Student: A tryptophan sits in a loop at this site on a glutaredoxin from Betaproteobacteria. What does an antibody Fv need to fit around it?

The target is: MTHGTPTSQAATCPAVLTLYGRAWCHLCDDMRAALEPLLAEFGARVDVIDIDADPALEARYNEAVPVLSCDGVELCRYHFDEVRVRAVLSARNNAPASPALP

The starting design is: VH: EVQLVQSGAEVKKPGASVKVSCKASGYSITYSYIHWVRQAPGQGLEWIGGIYAVSGETFYRRKFQGRVTMTADTSTSTVYMELSSLRSEDTAVYYCARVTWPTYGFAYWGQGTLVTVSS VL: DVQVTQSPSSLSASVGDRVTITCRSSESILHSNGRTYLSWYLHKPGKAPQLLIYEVSNRASGVPDRFSGSGSGTDFTLTISSLQPEDFATYYCQQNSPDSTTFGQGTKVEIK

The two are predicted to dock like this:
């Protein structure tokens, strides 16, 4: 099993996150609310996806929502992981300044 | 594309029942709330109730409690609304609509089904 | 039950006019998560209702920017900044919750 840690993926994250959820899911609404301050702080945005609007997404995620991902890599599910999400967004915001050295 | 397609117009006599279908295409209804809203001639939009398809849990406006039954068949992506003991004031266009997340608005509506109750 | 009441019931206006419609709820509709699920719809004869505004002030996809929503507490407003010929219709506000919803009685906007 590959690790798939958010830190290894954070350097390539384009600052657009994807949040999968559904209506009347309190954890989905909680995660969206918890994410909003970080989006503002880091100048990032999120695509909010109702999985029941796409049969393939509904089949993939079923009852296992919310899921927050970046570029296809899952950051957290069910409960917001602020530490991991902050780390991913911080690494992205610093990446352009760092590569100038080579 | 997301579509809600309803069954055709019905003409009924007072005291009868009517059952209107609403079939979804382009999305799953399993974990969806489907609502029914009607509009009688010269009147505004009136919410009747809704159903959570997978569980069959229903929520009816008190005015319709005892006369309305909503059911879902997730295998055919279809929900049904049955209204019994029809009266002339039940003449209306009946719509199904889907709640969307995160808006919680009704973004998708069926085309409407005219139900006419006359002697 | 939460009731929502619109004002006016009807109005006549000319193309280019600014139109304002109000919606008042019988009690606060602030949800426990800090959000207010107040929506506005446009409805024309023979067509299904069309979502215009959700969560008080957000335009639904494809809705022109002349439509705006505002408000808080129990008082909410839909504004059409410059009325167009295609905008005459009946407008409804709606509050939504997990197990119920309420529509206002409607406001018919007629072109002079």
């Amino acid at each position: 099993m590959t690790h798939g840690t958010p830190t290894s993926q954070a350097a390539t994250c384009p600052a657009v996150l994807t949040l999968y959820g559904r209506a009347w899911c309190h954890l989905c609404d909680d995660m969206r609310a918890a994410l909003e301050p970080l989006l503002a702080e880091f100048g990032a945005r999120v695509d909010v996806i109702d999985i029941d609007a796409d049969p393939a997404l509904e089949a993939r995620y079923n009852e296992a929502v919310p899921v927050l991902s970046c570029d296809g890599v899952e950051l957290c599910r069910y409960h917001f992981d602020e530490v991991r999400v902050r780390a991913v967004l911080s690494a992205r915001n610093n990446a352009p300044a760092s590569p100038a050295l080579p | 594309e997301v579509q809600l397609v309803q069954s055709g117009a019905e003409v009924k006599k007072p005291g009868a029942s009517v059952k209107v279908s609403c079939k979804a295409s382009g999305y799953s209804i399993t974990y969806s709330y489907i609502h029914w809203v009607r509009q009688a001639p010269g009147q505004g939009l009136e919410w009747i109730g809704g159903i959570y398809a997978v569980s069959g849990e229903t929520f009816y406006r008190r005015k319709f409690q005892g006369r309305v039954t909503m059911t879902a068949d997730t295998s055919t992506s279809t929900v049904y609304m049955e209204l019994s003991s029809l009266r002339s004031e039940d003449t209306a266009v009946y719509y199904c609509a889907r709640v969307t997340w995160p808006t919680y608005g009704f973004a998708y509506w069926g085309q409407g089904t005219l139900v006419t109750v006359s002697s | 039950d939460v009731q929502v009441t619109q004002s006016p019931s009807s109005l006549s206006a000319s193309v280019g006019d600014r139109v304002t419609i109000t919606c008042r709820s019988s009690e606060s509709i602030l949800h426990s998560n800090g959000r207010t699920y107040l929506s506005w719809y446009l409805h024309k004869p023979g067509k299904a209702p069309q979502l215009l505004i959700y969560e008080v002030s957000n335009r639904a996809s494809g809705v022109p920017d002349r439509f705006s929503g505002s408000g808080s507490g129990t008082d909410f407003t839909l504004t059409i900044s410059s009325l167009q010929p295609e905008d005459f219709a009946t407008y409804y506000c709606q509050q939504n919750s997990p197990d119920s919803t309420t529509f206002g009685q409607g406001t018919k906007v007629e072109i002079k």

Tutor: Every structure and outcome here is a computed view of the interface, not a measurement. Numbering runs sequentially along each chain, with no antibody scheme. That tryptophan, target W24, initially meets heavy Y33, heavy Y104 and light P98.

Student: Heavy S28 lies against target E58 and shares a backbone hydrogen bond with target D52. What does heavy S28->H do?

Tutor: It is predicted to impair binding, and no reliable pose emerges. The ring may fit poorly here, but there are no contacts to confirm that.

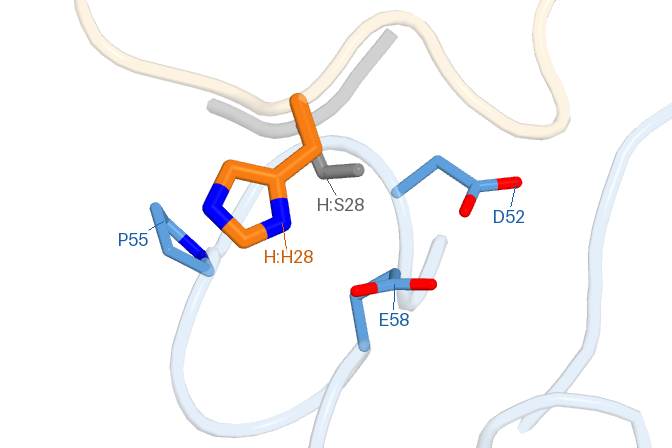
Heavy S28->H near target D52, P55 and E58, with the old side chain gray, the new one orange and target residues blue. In every panel, a dashed line is a polar contact in that particular model; the text goes by what most predictions agree on, which may be fewer bonds.

Student: What about heavy V99->I with heavy W101->E? V99 grazes target A23, W24 and D50. W101 rests on target L19 through A23, C28 and V48 through D50, hydrogen bonding to D29 and, through backbone, to D50.

Tutor: Predicted affinity falls sharply, and the binder's placement becomes uncertain. Glutamate probably cannot replace the broad ring and brings negative charge near target D29 and D50, though neither edit is tested alone.

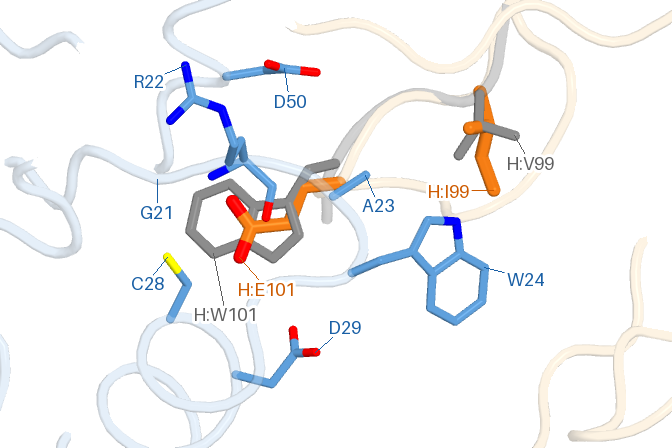
Heavy W101->E and V99->I, laid onto the earlier pose, near target A23, W24, D29 and D50.

Student: Suppose we combine heavy Y31->A, heavy T100->V and light S97->T. Y31 contacts target R22 and E63 and hydrogen bonds to N62 and E63. T100 brushes target A23 and D50, and S97 brushes target W24.

Tutor: That design underperforms badly in silico. With no dependable structure, the loss cannot be assigned to any one edit.

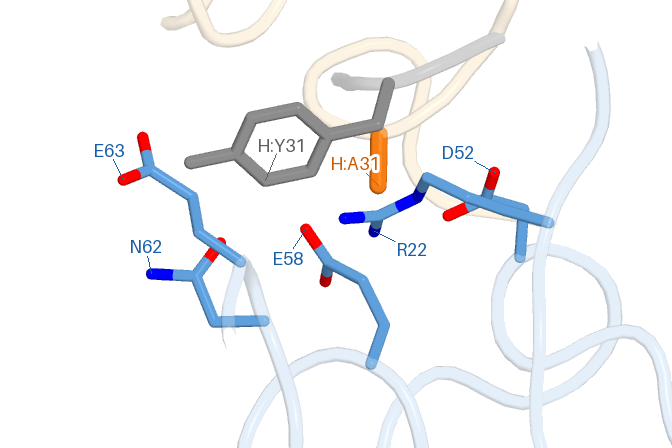
Heavy Y31->A near target R22, N62 and E63.

Student: And heavy S28->T, light R35->Y and light N58->K? S28 meets target D52 and E58. R35 forms a salt bridge with target E36 but sits near the positive target R32, and N58 has no steady contact.

Tutor: Predicted affinity rises, and this becomes the working design. Heavy T28 keeps serine's contacts. Light Y35 lies against target R32 and A33, hydrogen bonding to E36 and the A33 backbone. Light E55 gains a salt bridge to target R32, and light N96 meets target W24. Relieving repulsion at light 35 plausibly helps, although light K58 puts another positive charge near target R32.

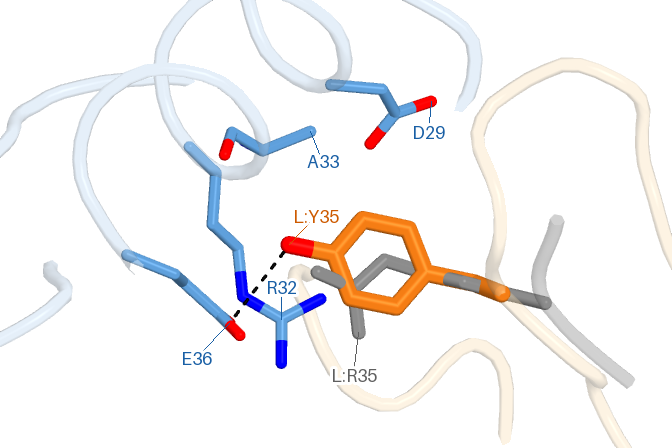
Light R35->Y near target R32, A33 and E36.

Student: What of heavy S32->A with light Y37->W? S32 only skims target D52, and Y37 skims target D29.

Tutor: The pair is predicted to improve binding and joins the working design. Heavy A32 has no steady contact, while light W37 presses against target W24 and D29. The larger ring likely fills space beside the target's tryptophan, but the alanine may contribute too.

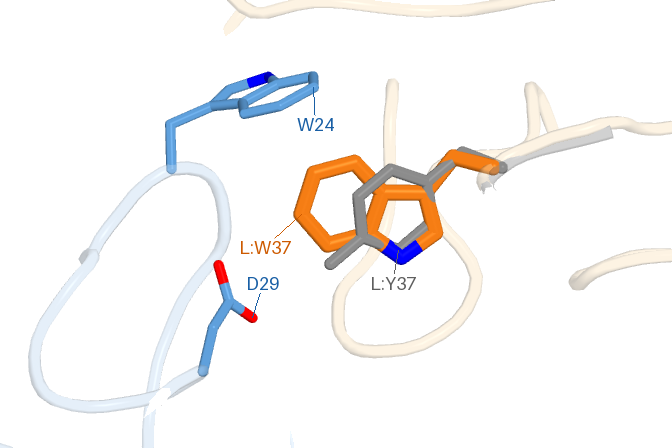
Light Y37->W near target W24 and D29.

Student: What happens with heavy T28->S and light Y35->R? T28 touches target E58, while Y35 contacts target R32, A33 and E36, hydrogen bonding to the latter two.

Tutor: This underperforms the working design in silico. Heavy S28 merely grazes target P55. Light R35 regains the salt bridge to target E36, but repulsion from target R32 may outweigh it.

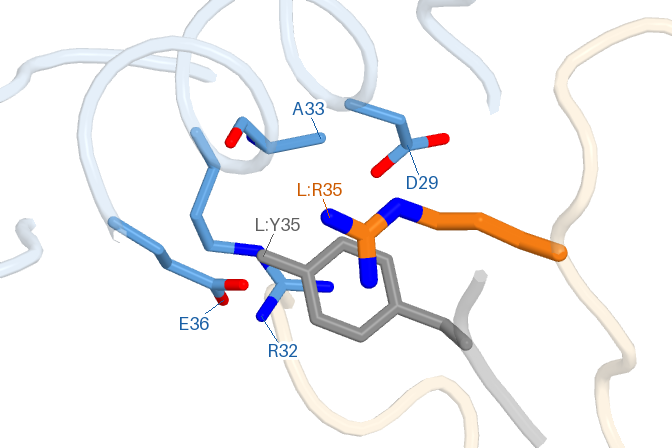
Light Y35->R near target R32, A33 and E36.

Student: Light N96 sits against target W24. How does light N96->L fare?

Tutor: Predicted affinity is about unchanged, so asparagine stays. Leucine also rests on target W24, suggesting that this contact does not need the amide.

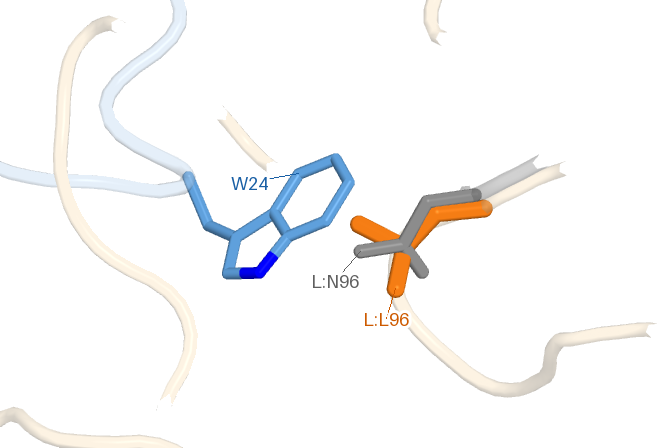
Light N96->L beside target W24.

Student: Take heavy T28->G, V99->L and W101->E together. T28 meets target E58, V99 skims target A23 and W24, and W101 spans the target's strands and bonds to D29 and D50.

Tutor: They are predicted to impair binding severely, with no clear docking. Both designs containing heavy E101 fare alike, which points toward the lost tryptophan without isolating it.

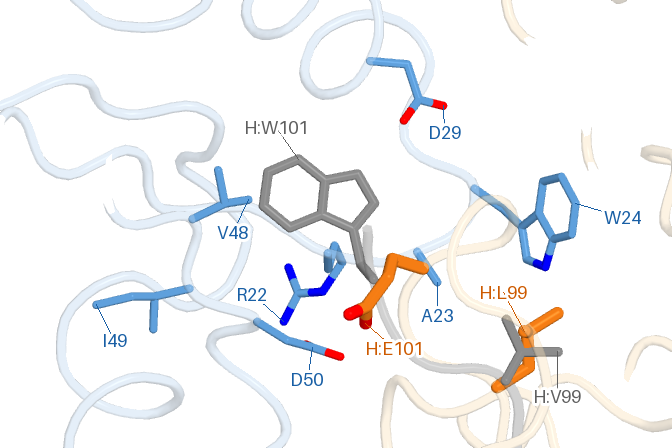
Heavy W101->E and V99->L, laid onto the earlier pose, near target W24, D29, V48 and D50.

Student: And light Y35->R alone, replacing the ring that contacts target R32, A33 and E36?

Tutor: Predicted affinity falls steeply. Arginine pairs with target E36 but again approaches target R32, and light W37 loses its contact with target D29. This isolates a preference for tyrosine, probably because it avoids the charge conflict. The contacts do not explain why the loss was smaller alongside heavy T28->S.

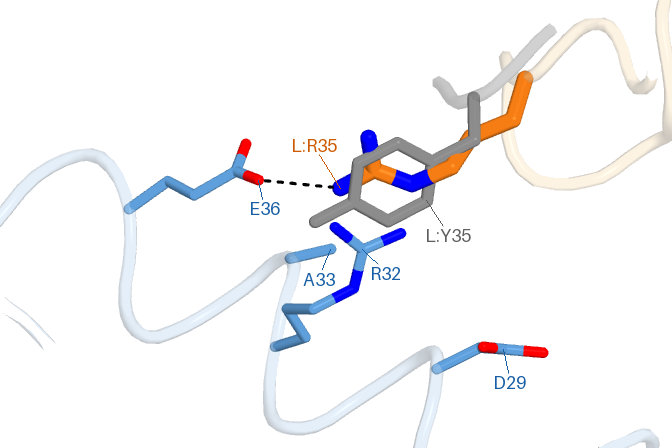
Light Y35->R among target D29, R32, A33 and E36.

Student: How about heavy Y27->R with heavy Y104->G? Y27 lies on target D52 and A53. Y104 covers target A23, W24 and D29, hydrogen bonding to D29 and the W24 backbone.

Tutor: The design underperforms in silico. Heavy R27 contacts target A53 and P55, heavy G104 scarcely reaches target W24, and light Y35 stops packing against target E36. Losing the hydrogen bonds at heavy 104 is a plausible cause, though either edit could matter.

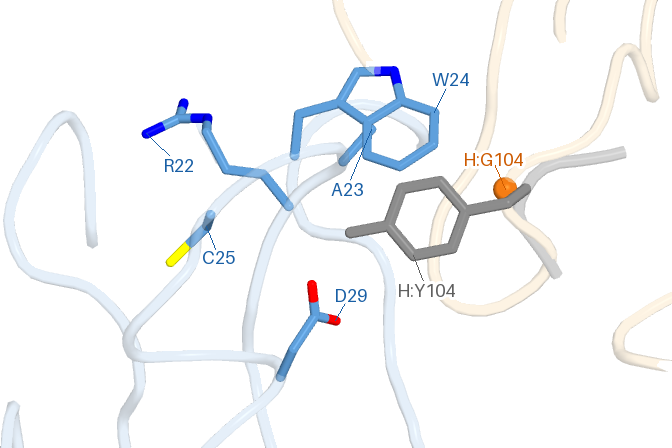
Heavy Y104->G near target A23, W24 and D29.

Student: Consider heavy W101->R, heavy Y104->I and light K58->Q. W101 covers the target's strands, Y104 bonds to target W24 and D29, and K58 lies near target R32.

Tutor: Predicted affinity falls a long way, and no trustworthy pose remains. Any relief from removing lysine's charge seems overwhelmed. Arginine lacks tryptophan's broad nonpolar face, and isoleucine's side chain cannot hydrogen bond.

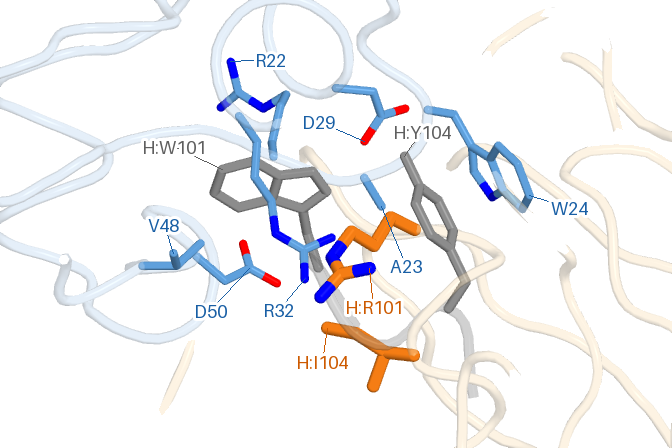
Heavy W101->R and Y104->I, laid onto the earlier pose, near target W24, D29, R32 and D50.

Student: What about heavy W101->L with light Y35->N? W101 holds that same strand patch, and Y35 lies along target R32, A33 and E36.

Tutor: This is predicted to impair binding greatly, leaving the arrangement unresolved. Hydrophobicity alone may be insufficient at heavy 101, but the light chain loses a ring at the same time.

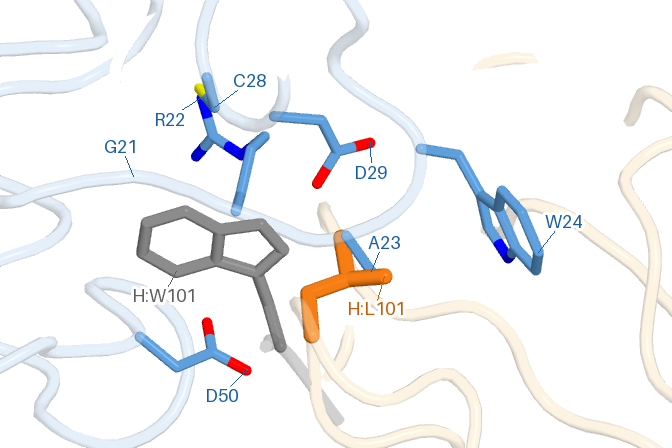
Heavy W101->L, laid onto the earlier pose, near target G21, C28, D29 and D50.

Student: Heavy Y27 touches target D52 and A53, and heavy T28 touches target E58. What follows from Y27->I with T28->R?

Tutor: The design performs about equally in silico and is not kept. Heavy I27 retains target A53, and heavy R28 forms a salt bridge with target E58. Meanwhile, heavy Y31 loses its hydrogen bond to target E63, and light Y35 its packing against target E36. The gain and losses may cancel.

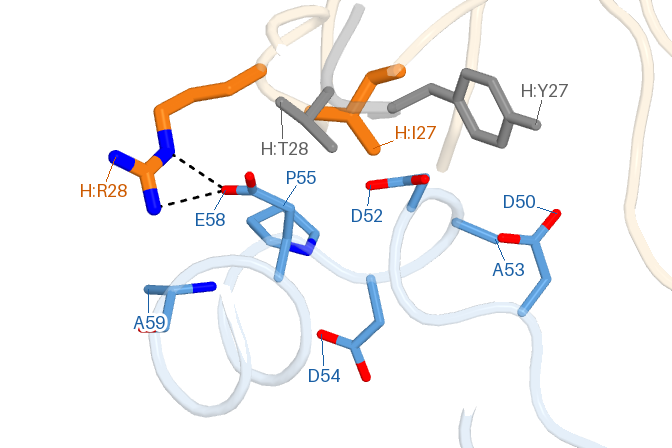
Heavy Y27->I and T28->R near target D52, A53 and E58.

Student: And heavy T28->R by itself, starting from that contact with target E58?

Tutor: Predicted affinity again holds roughly level, so threonine stays. Here arginine only brushes target D52, P55 and E58, and light Y35 loses its hold on target E36. The salt bridge therefore looks undependable. Since arginine is tolerated, bulk alone cannot explain the histidine result.

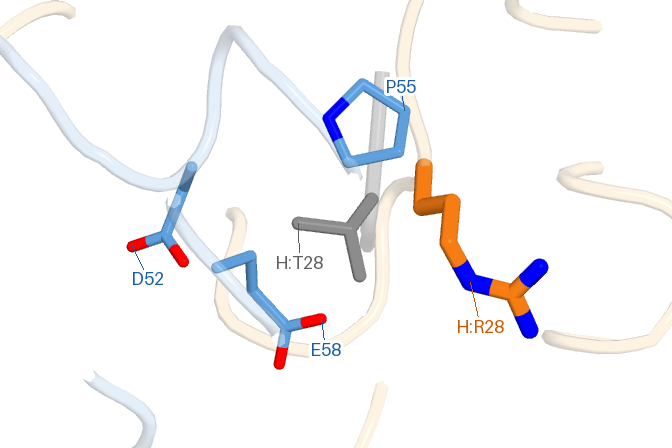
Heavy T28->R near target D52, P55 and E58.

Student: Heavy Y31 contacts target R22, E58 and E63, with hydrogen bonds to N62 and E63. What does heavy Y31->S do?

Tutor: Predicted binding hardly changes, and the working design keeps tyrosine. Serine just grazes target D52 and E58, so the contacts do not explain the tie. A well-connected residue can apparently be dispensable.

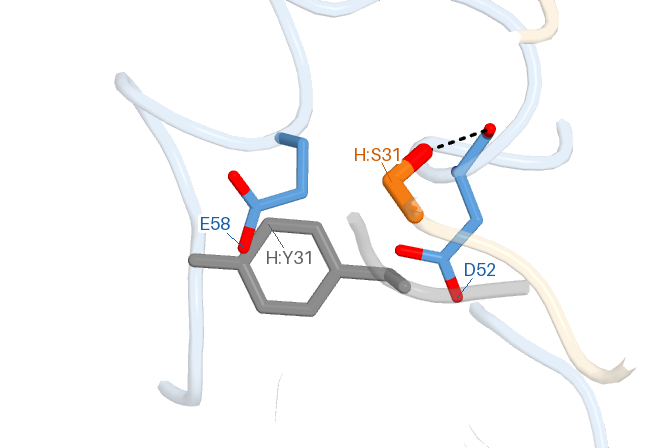
Heavy Y31->S near target D52 and E58, with the old binder laid onto the new pose.

Student: Suppose light Y35->R comes with light N96->S. Y35 meets target R32, A33 and E36, and N96 meets target W24.

Tutor: That underperforms heavily in silico and yields no convincing pose. The arginine alone already causes a large predicted loss, so serine's share is unknown.

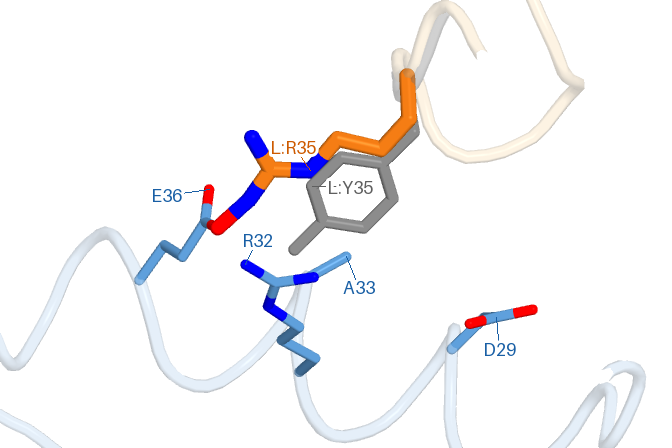
Light Y35->R beside target D29, R32, A33 and E36.

Student: What about heavy Y104->N? The tyrosine lies over target A23, W24 and D29 and bonds to D29 and the W24 backbone.

Tutor: Predicted affinity rises sharply, and this becomes the working design. Asparagine keeps both hydrogen bonds and still touches target W24. Heavy V99 settles against target A23, and light N33 contacts and hydrogen bonds to target H26. Light Y35 gives up packing against target R32 and its bonds to A33 and E36, bonding instead to target D29 and D30. A compact polar side chain probably lets the neighboring loops settle while preserving bonds that glycine and isoleucine side chains cannot make.

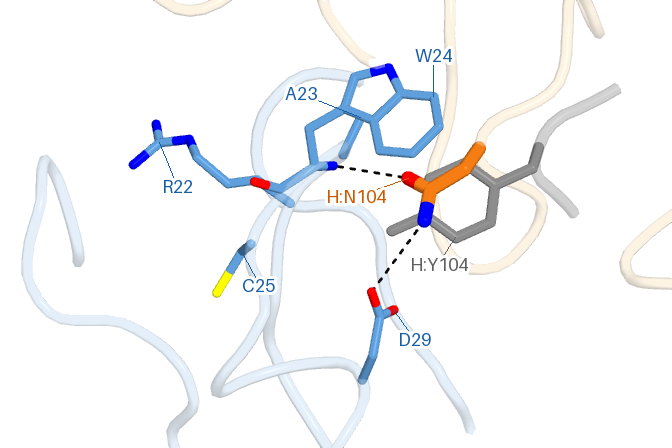
Heavy Y104->N near target A23, W24 and D29.

Student: And heavy Y31->T with light N33->L? Y31 meets target R22, E58, N62 and E63, and N33 has that bond to target H26.

Tutor: The pair is predicted to impair binding. Heavy T31 bonds to target D52 and touches E58, while light L33 trades target H26 for D30. Heavy H35 gains contact with target W24 and heavy Y52 bonds to target R22, but light Y35 loses its bonds to the target backbone and light P98 leaves target W24. Because serine was tolerated at heavy 31, the leucine is the likelier cause, though unproven.

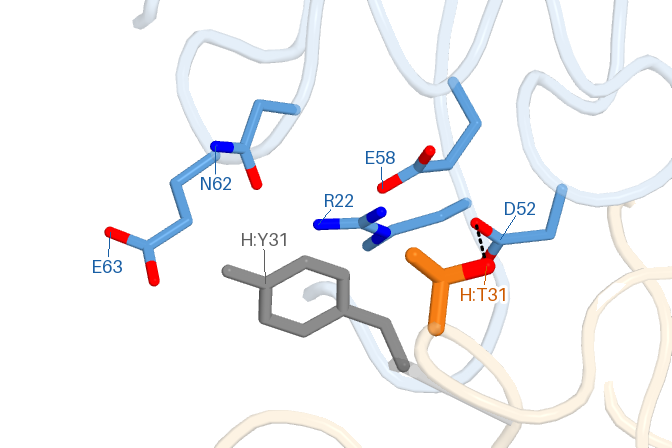
Heavy Y31->T near target R22, D52, E58 and E63.

Student: Which design is best overall?

Tutor: The one carrying heavy S28->T, S32->A and Y104->N with light R35->Y, Y37->W and N58->K. It far outperforms the start in silico, with a confidently predicted interface.

Its sequence is: VH: EVQLVQSGAEVKKPGASVKVSCKASGYTITYAYIHWVRQAPGQGLEWIGGIYAVSGETFYRRKFQGRVTMTADTSTSTVYMELSSLRSEDTAVYYCARVTWPTNGFAYWGQGTLVTVSS VL: DVQVTQSPSSLSASVGDRVTITCRSSESILHSNGYTWLSWYLHKPGKAPQLLIYEVSKRASGVPDRFSGSGSGTDFTLTISSLQPEDFATYYCQQNSPDSTTFGQGTKVEIK

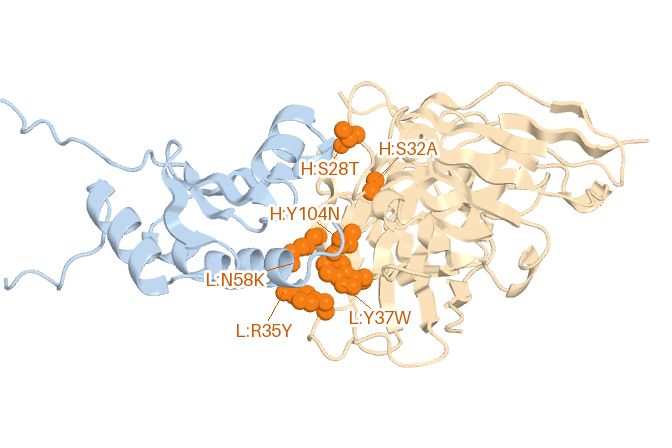
The whole final complex, with the target pale blue, the binder pale orange and side chains that differ from the start as orange spheres.

Student: So what does this target want from a binder?

Tutor: The predictions favor tryptophan at heavy 101, spread across the target's strands and bonded to D29, although every replacement came with other edits. At heavy 104 they favor a compact polar residue, asparagine, that bonds to target D29 and the W24 backbone. Light 35 does much better as tyrosine than as arginine.

With less direct support, they favor tryptophan at light 37 against target W24, a hydrogen-bonding residue at light 33 for target H26, and an acid at light 55 opposite target R32. Heavy 27, 28 and 31 and light 96 tolerate some substitutions. The predictions argue against arginine at light 35, histidine at heavy 28, charged or smaller residues at heavy 101, and side chains that cannot hydrogen bond at heavy 104.